The starting design was a 123-residue nanobody modelled against a plasmid stabilization protein from Methanomicrobiales. All structures and outcomes here were computed, and none was confirmed by experiment.

Target sequence: MVECKYKKACIKDLVNVPTTHKDKIAKIIFEDIPESDSIWECGLDITPMKGYPECYRVRVGKYRIGLKISDNIIKFYRIKSREEIYSVFP

Starting nanobody: QVQLQESGGGLVQAGGSLRLSCAASGQTFKIDRMGWFRQAPGKEREFVALILFDDDLPYYADSVQGRFTISRDNAETTVYLQMNSLKPEDTAVYYCAAKLQRPTRGSKRSRYWGQGTQVTVSS

The predicted pose of the binder on its target:
Amino acid sequence: MVECKYKKACIKDLVNVPTTHKDKIAKIIFEDIPESDSIWECGLDITPMKGYPECYRVRVGKYRIGLKISDNIIKFYRIKSREEIYSVFP
Amino acid sequence: QVQLQESGGGLVQAGGSLRLSCAASGQTFKIDRMGWFRQAPGKEREFVALILFDDDLPYYADSVQGRFTISRDNAETTVYLQMNSLKPEDTAVYYCAAKLQRPTRGSKRSRYWGQGTQVTVSS
Repeated sequence: MVECKYKKACIKDLVNVPTTHKDKIAKIIFEDIPESDSIWECGLDITPMKGYPECYRVRVGKYRIGLKISDNIIKFYRIKSREEIYSVFP
Repeated sequence: QVQLQESGGGLVQAGGSLRLSCAASGQTFKIDRMGWFRQAPGKEREFVALILFDDDLPYYADSVQGRFTISRDNAETTVYLQMNSLKPEDTAVYYCAAKLQRPTRGSKRSRYWGQGTQVTVSS
């Protein structure tokens, strides 16, 4: 089972997401992933970051969820638009 | 192995306040977050608020942001929902939920629910 941790910046980012994307993203990070056996089985559009071990991005419409996976711990770092995520994550 | 008991529900006029409590018992040391959901008649259960035990970080649904505050006791087994500026649309059965760090073996259940407490906001 996966253990999930959340950076304060990630939660602050989420608060600022428009409602239509916010609800879907919140469900993904607080419910779908934590209640799964594996993030890889959640049907997510998840991509590793070339050159940055353990770093991944999940696409949700125009938004990206930046996270790290280490030792069955998933740590959520940032939630930004496609254009903004690269300046803050990794 | 974890039991949740809500209290503090009742009838209140619009603009009023209520404070809900959720006491956890059993193997409470495994809990990593607690929160509140609500269900109005004929509607799906919806998220209200959560608090992450790791750093006491709260998160709220947009519909209650700025009006509701989730907190917990230093004893770490009771969570509160302070509900201010209540509206008729807040009328629902409020459910406390707890999530364990990992599921109980044999059941795969990682989330536990209370029985619910009725909140009714009259206009």

Numbering runs sequentially along each chain, not by an antibody scheme. The binder's CDR2 lay against a largely hydrophobic surface, with Leu50 and Tyr59 on target Phe30, Leu57 on target Lys8 and Ile11, and Leu52 joining CDR1's Arg33 at target Tyr6. Salt bridges linked binder Asp54, Asp62 and Arg111 to target Lys5, Lys22 and Glu35, respectively. Each variant was built from and compared with the template, the best design so far.

## Variant 1: Leu50Arg, Pro103Phe, Ser110Asn

Binder Leu50 had rested on target Phe30; in CDR3, Pro103 had met target Met1 and Ser110 had lacked a steady partner. Predicted affinity declined sharply. No reliable pose emerged. A charge beside the aromatic ring may have hurt, but no replacement was isolated.

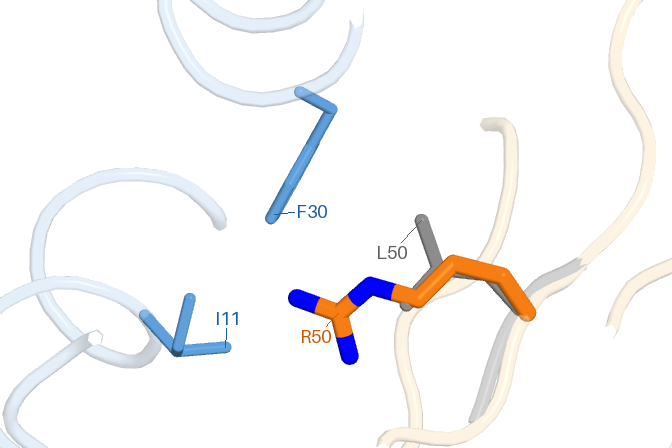
Leu50Arg laid onto the earlier pose, with the old side chain gray, the new one orange, and target Ile11 and Phe30 blue. Dashes in these pictures mark polar contacts in a single prediction; a bond that most other predictions lack is treated as absent in the text.

## Variant 2: Gln101Leu

Gln101, in CDR3, had made no lasting target contact. Gln101Leu likely left predicted complex formation unaffected. Leucine reached target Glu3, apparently gaining little from a charged neighbor, and was not kept.

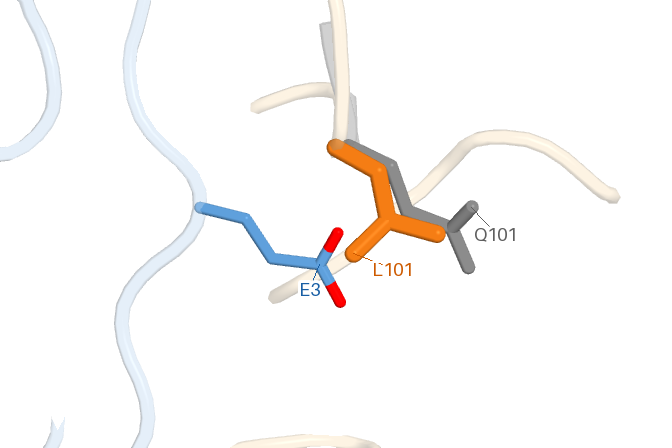
Gln101Leu with target Glu3.

## Variant 3: Arg33Ser, Leu57Ala, Lys99Arg

Binder Arg33 had hydrogen-bonded to and lain against target Tyr6, Leu57 had covered target Lys8 and Ile11, and CDR3's Lys99 had touched target Pro34. This variant was expected to bind far less tightly than the template. It could not be placed confidently, perhaps because two contacting side chains were shortened together.

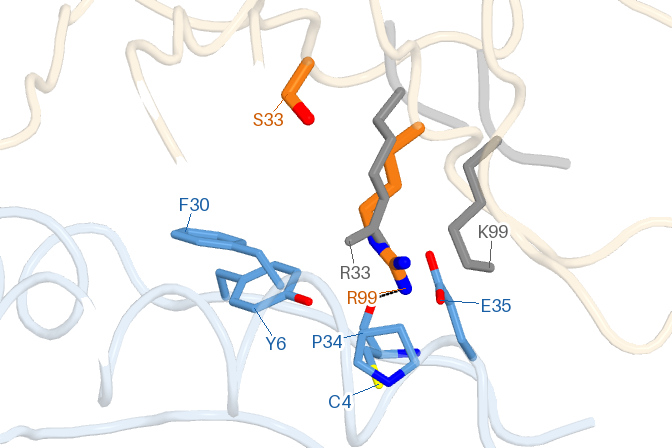
Lys99Arg and Arg33Ser with target Cys4, Tyr6, Phe30, Pro34 and Glu35.

## Variant 4: Lys99Arg

The binder lysine against target Pro34 was replaced alone. Lys99Arg amounted to a neutral change for predicted binding and was not kept. Arginine retained the contact and added a hydrogen bond to that proline's backbone, suggesting that the previous loss involved Arg33Ser, Leu57Ala or both.

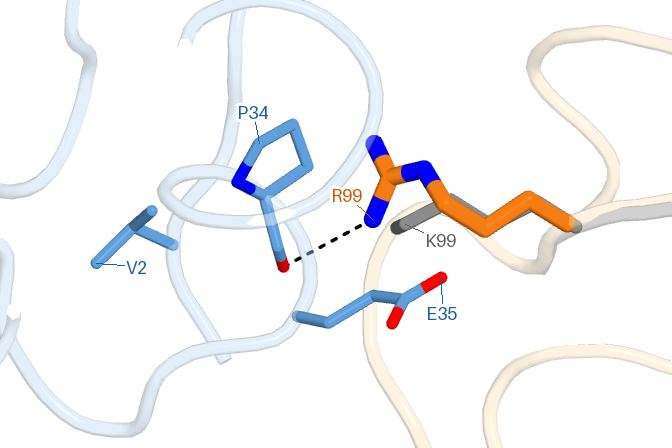
Lys99Arg with target Val2, Pro34 and Glu35.

## Variant 5: Leu50Met

Leu50Met changed a CDR2 contact with target Phe30. In the prediction, it underperformed the template. No dependable pose was found. Since methionine is also hydrophobic, leucine's branched shape probably mattered.

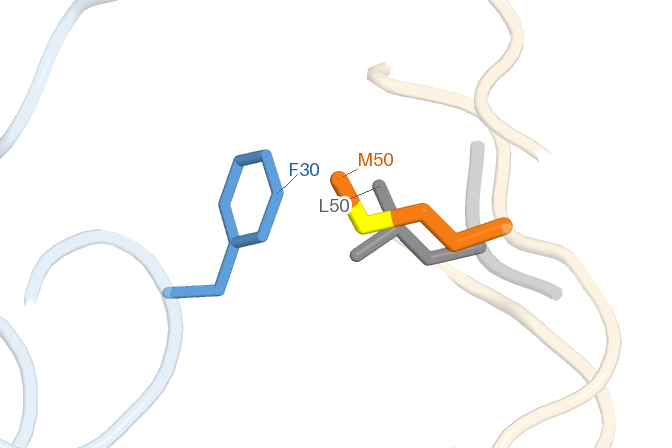
Leu50Met with target Phe30.

## Variant 6: Asp55Asn

Asp55, in CDR2, had only grazed target Tyr6 and Lys8. With Asp55Asn, predicted affinity improved, and this became the template. Asparagine hydrogen-bonded to the backbone of target Tyr6, plausibly because its amide can donate a bond where aspartate cannot. Binder Arg33 and Leu52 also gained contacts with target Phe30, and binder Tyr59 with target Lys22.

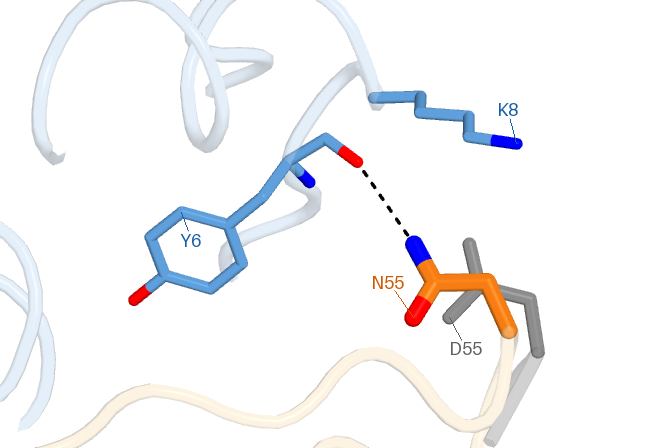
Asp55Asn with target Tyr6 and Lys8.

## Variant 7: Leu57Val

Binder Leu57 had leaned on target Lys8 and Ile11. Leu57Val likely made no difference to modelled complex formation and was not adopted. Valine held both contacts while others rearranged, so a smaller branched side chain seemed sufficient.

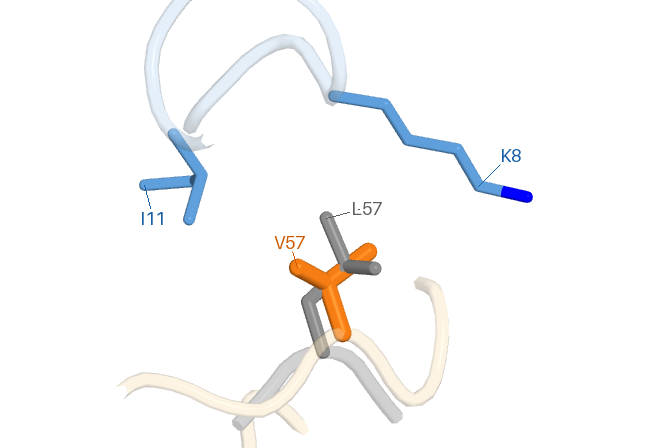
Leu57Val with target Lys8 and Ile11.

## Variant 8: Leu52Phe, Gln101Ser, Arg111Ala

In the template, Leu52 had touched target Tyr6 and Phe30, Gln101 had reached target Glu3, and CDR3's Arg111 had paired with target Glu31 and Glu35. The variant was predicted to bind much less tightly. Its placement was uncertain; crowding by phenylalanine and removal of the salt bridges were both plausible causes.

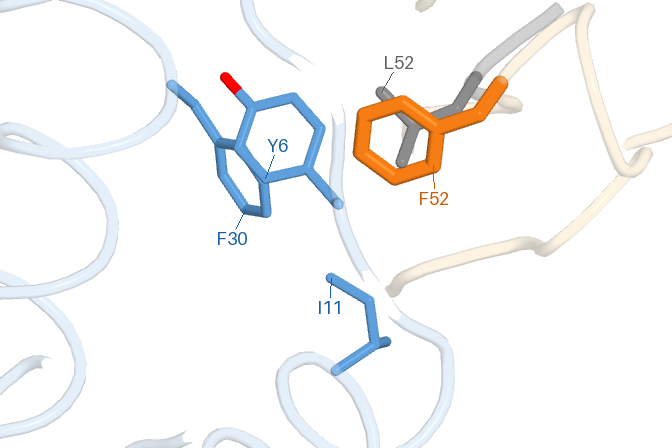
Leu52Phe with target Tyr6, Ile11 and Phe30.

## Variant 9: Arg33Ser, Leu57Ala, Arg111Lys

Binder Arg33 had bonded to target Tyr6 and the Phe30 backbone, Leu57 had met target Lys8 and Ile11, and Arg111 had bridged target Glu31 and Glu35. The set was a large downgrade to predicted binding. No convincing pose resulted. It shared two replacements with variant 3, so the lysine could not be judged separately.

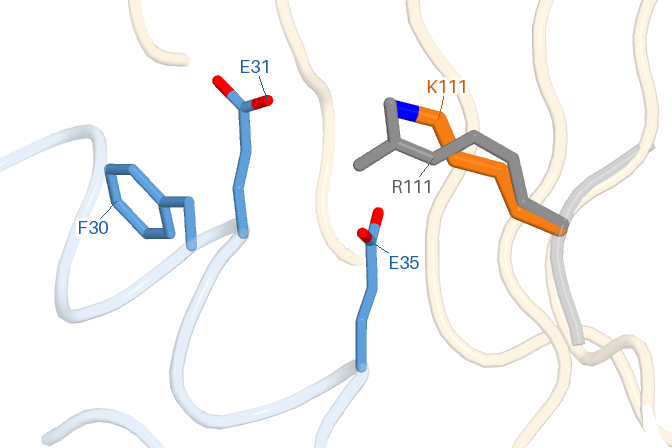
Arg111Lys laid onto the earlier pose, with target Phe30, Glu31 and Glu35.

## Variant 10: Leu50Glu, Gln101Ser, Pro103Arg

The original binder residues had contacted target Phe30, Glu3 and Met1, respectively. This combination fell far below the template in the prediction. Its pose was unresolved, but the loss fitted the earlier signs that binder position 50 preferred leucine.

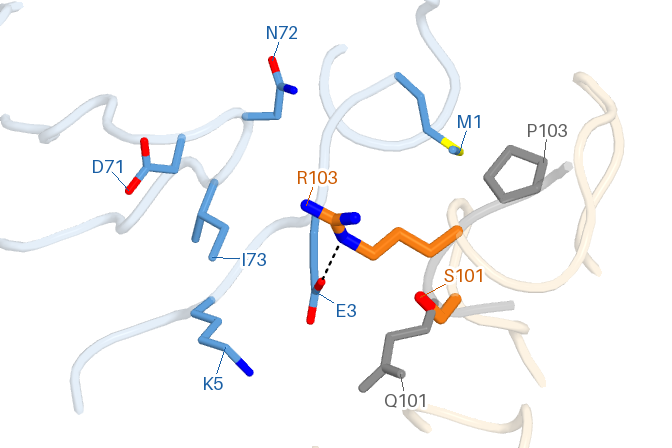
Pro103Arg and Gln101Ser with target Met1, Glu3, Lys5 and Asp71 to Ile73.

## Variant 11: Asp54Glu, Pro58Thr, Gln101Ser

In CDR2, Asp54 had formed a salt bridge with target Lys5 and Pro58 had brushed target Ile11; binder Gln101 had rested on target Glu3. Computed affinity improved, and all three replacements entered the template. Glu54 lay against target Lys5 without the bridge, while Thr58 and Ser101 made only glancing contacts. The contacts did not explain the gain, and no single replacement could be credited.

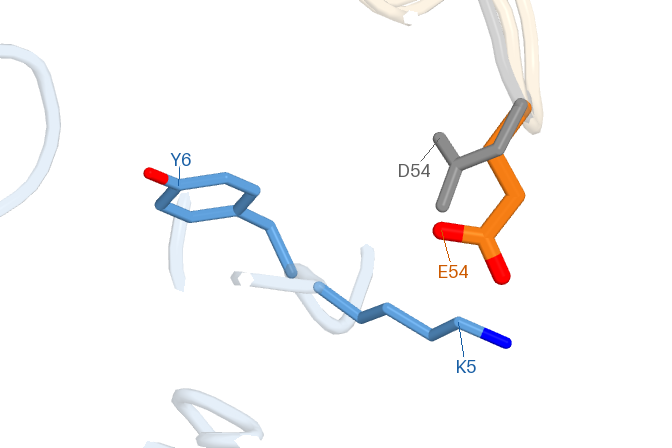
Asp54Glu with target Lys5 and Tyr6.

## Variant 12: Leu57Tyr, Ser101Lys, Arg111Asn

Binder Leu57 had sat on target Lys8 and Ile11, Ser101 had skimmed target Val2 and Glu3, and Arg111 had paired with target Glu31 and Glu35. Together the replacements were predicted to strongly disfavor complex formation. No trustworthy pose emerged, possibly owing to tyrosine's bulk or the loss of arginine's charge.

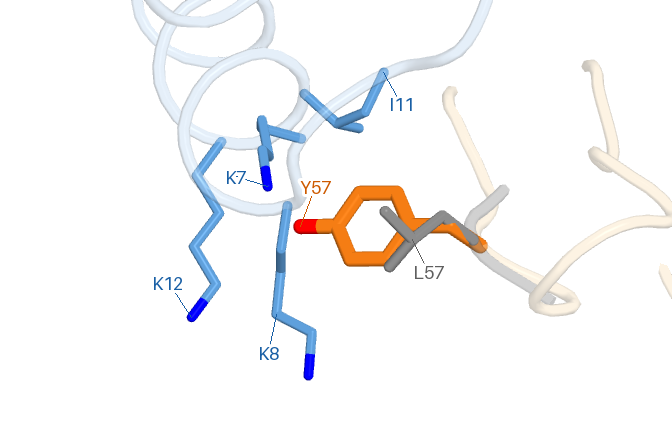
Leu57Tyr with target Lys7, Lys8, Ile11 and Lys12.

## Variant 13: Arg33Phe, Tyr59Phe, Ser110Asp

Binder Arg33 had bonded to target Tyr6 and the Cys4 backbone. Tyr59 had spanned target Leu14, Val15, Lys22, Ala26 and Phe30, and Ser110 had touched target Met1. This variant was expected to bind far more weakly than the template. The pose shifted: binder Phe33 met target Tyr6 and Phe30, Phe59 lost target Phe30, and Asp110 only grazed the target's N-terminus. Losing arginine's hydrogen bonds may have contributed.

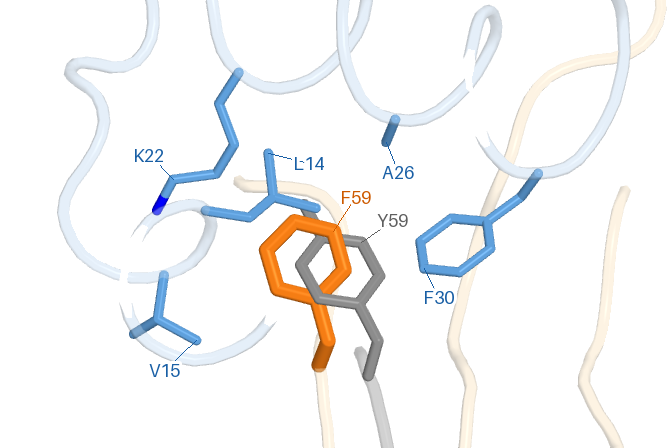
Tyr59Phe with target Leu14, Val15, Lys22, Ala26 and Phe30.

## Variant 14: Asp32Leu

Asp32, in CDR1, had held no steady contact with the target. Asp32Leu proved a major downgrade to modelled binding. Leucine scarcely reached target Glu3, while binder Arg33 and Asn55 lost their hydrogen bonds to target Tyr6. The aspartate may have helped position the residues that made those contacts.

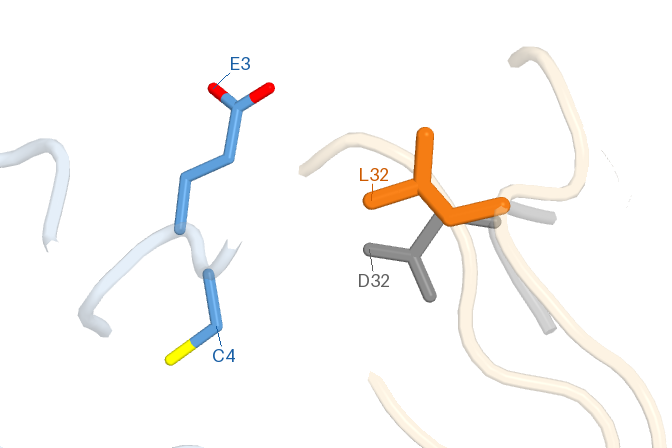
Asp32Leu with target Glu3 and Cys4.

## Variant 15: Pro103Arg

Binder Pro103 had lain against target Met1. Pro103Arg outperformed the template in the prediction and was carried forward. Arginine formed a salt bridge with target Asp37, a likely source of the gain. In variant 10, the accompanying Leu50Glu had probably masked any benefit.

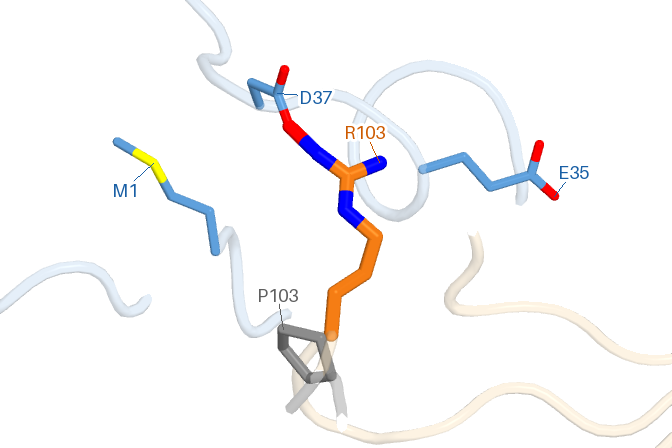
Pro103Arg with target Met1, Glu35 and Asp37.

## Variant 16: Lys99Arg, Arg105Thr, Lys108Pro

Of these CDR3 residues, only Lys99 had a steady partner, target Pro34. Predicted affinity declined. Arg99 made only faint contact, and the other two still had no steady partner. Binder Arg102 took over target Asp37 from Arg103, and Arg111 lost its bridge to target Glu31, suggesting a rearranged loop.

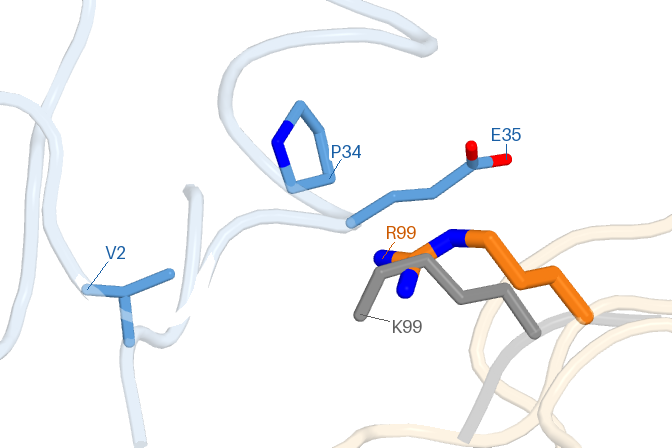
Lys99Arg with target Val2, Pro34 and Glu35.

## Variant 17: Thr104Leu

Thr104, in CDR3, had made no consistent target contact. Thr104Leu likely disfavored modelled complex formation. Leucine found no partner either, but target Asp37 again passed from binder Arg103 to Arg102, hinting at an indirect effect on loop shape.

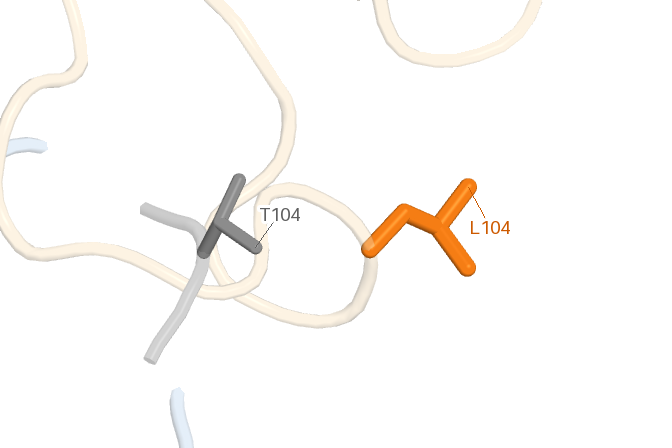
Thr104Leu, with the old binder laid onto the new pose and no target residue near enough to draw.

## The resulting design

Variant 15 was the best overall, carrying Asp54Glu, Asp55Asn, Pro58Thr, Gln101Ser and Pro103Arg. It was predicted to bind far better than the start, with moderate confidence in its interface.

Final sequence: QVQLQESGGGLVQAGGSLRLSCAASGQTFKIDRMGWFRQAPGKEREFVALILFENDLTYYADSVQGRFTISRDNAETTVYLQMNSLKPEDTAVYYCAAKLSRRTRGSKRSRYWGQGTQVTVSS

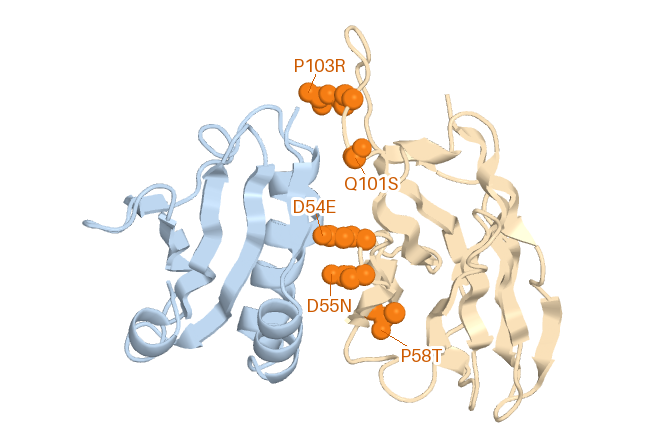
The final complex, with the target pale blue, the binder pale orange and side chains that differ from the start as orange spheres.

## What the predictions favored

The favored interface kept binder Leu50, Leu52 and Tyr59 on the hydrophobic surface around target Tyr6 and Phe30, with leucine or valine at binder position 57. Hydrogen-bond donors, Arg33 and Asn55, appeared to suit the region around target Tyr6, although the Asn55 bond was not evident in the final model. Complementary charges surrounded this core: framework Asp62 faced target Lys22, Arg103 faced target Asp37, and Arg111 faced target Glu31 and Glu35. Support for binder positions 33, 52, 59 and 111 came only from contacts and combined replacements, and Asp62 was never varied.

The predictions disfavored replacing binder Leu50, even with methionine, and every combination that removed Arg33 or Arg111. They also disfavored leucine in place of binder Asp32 or Thr104, so a loop residue without a steady target contact was not necessarily free to change.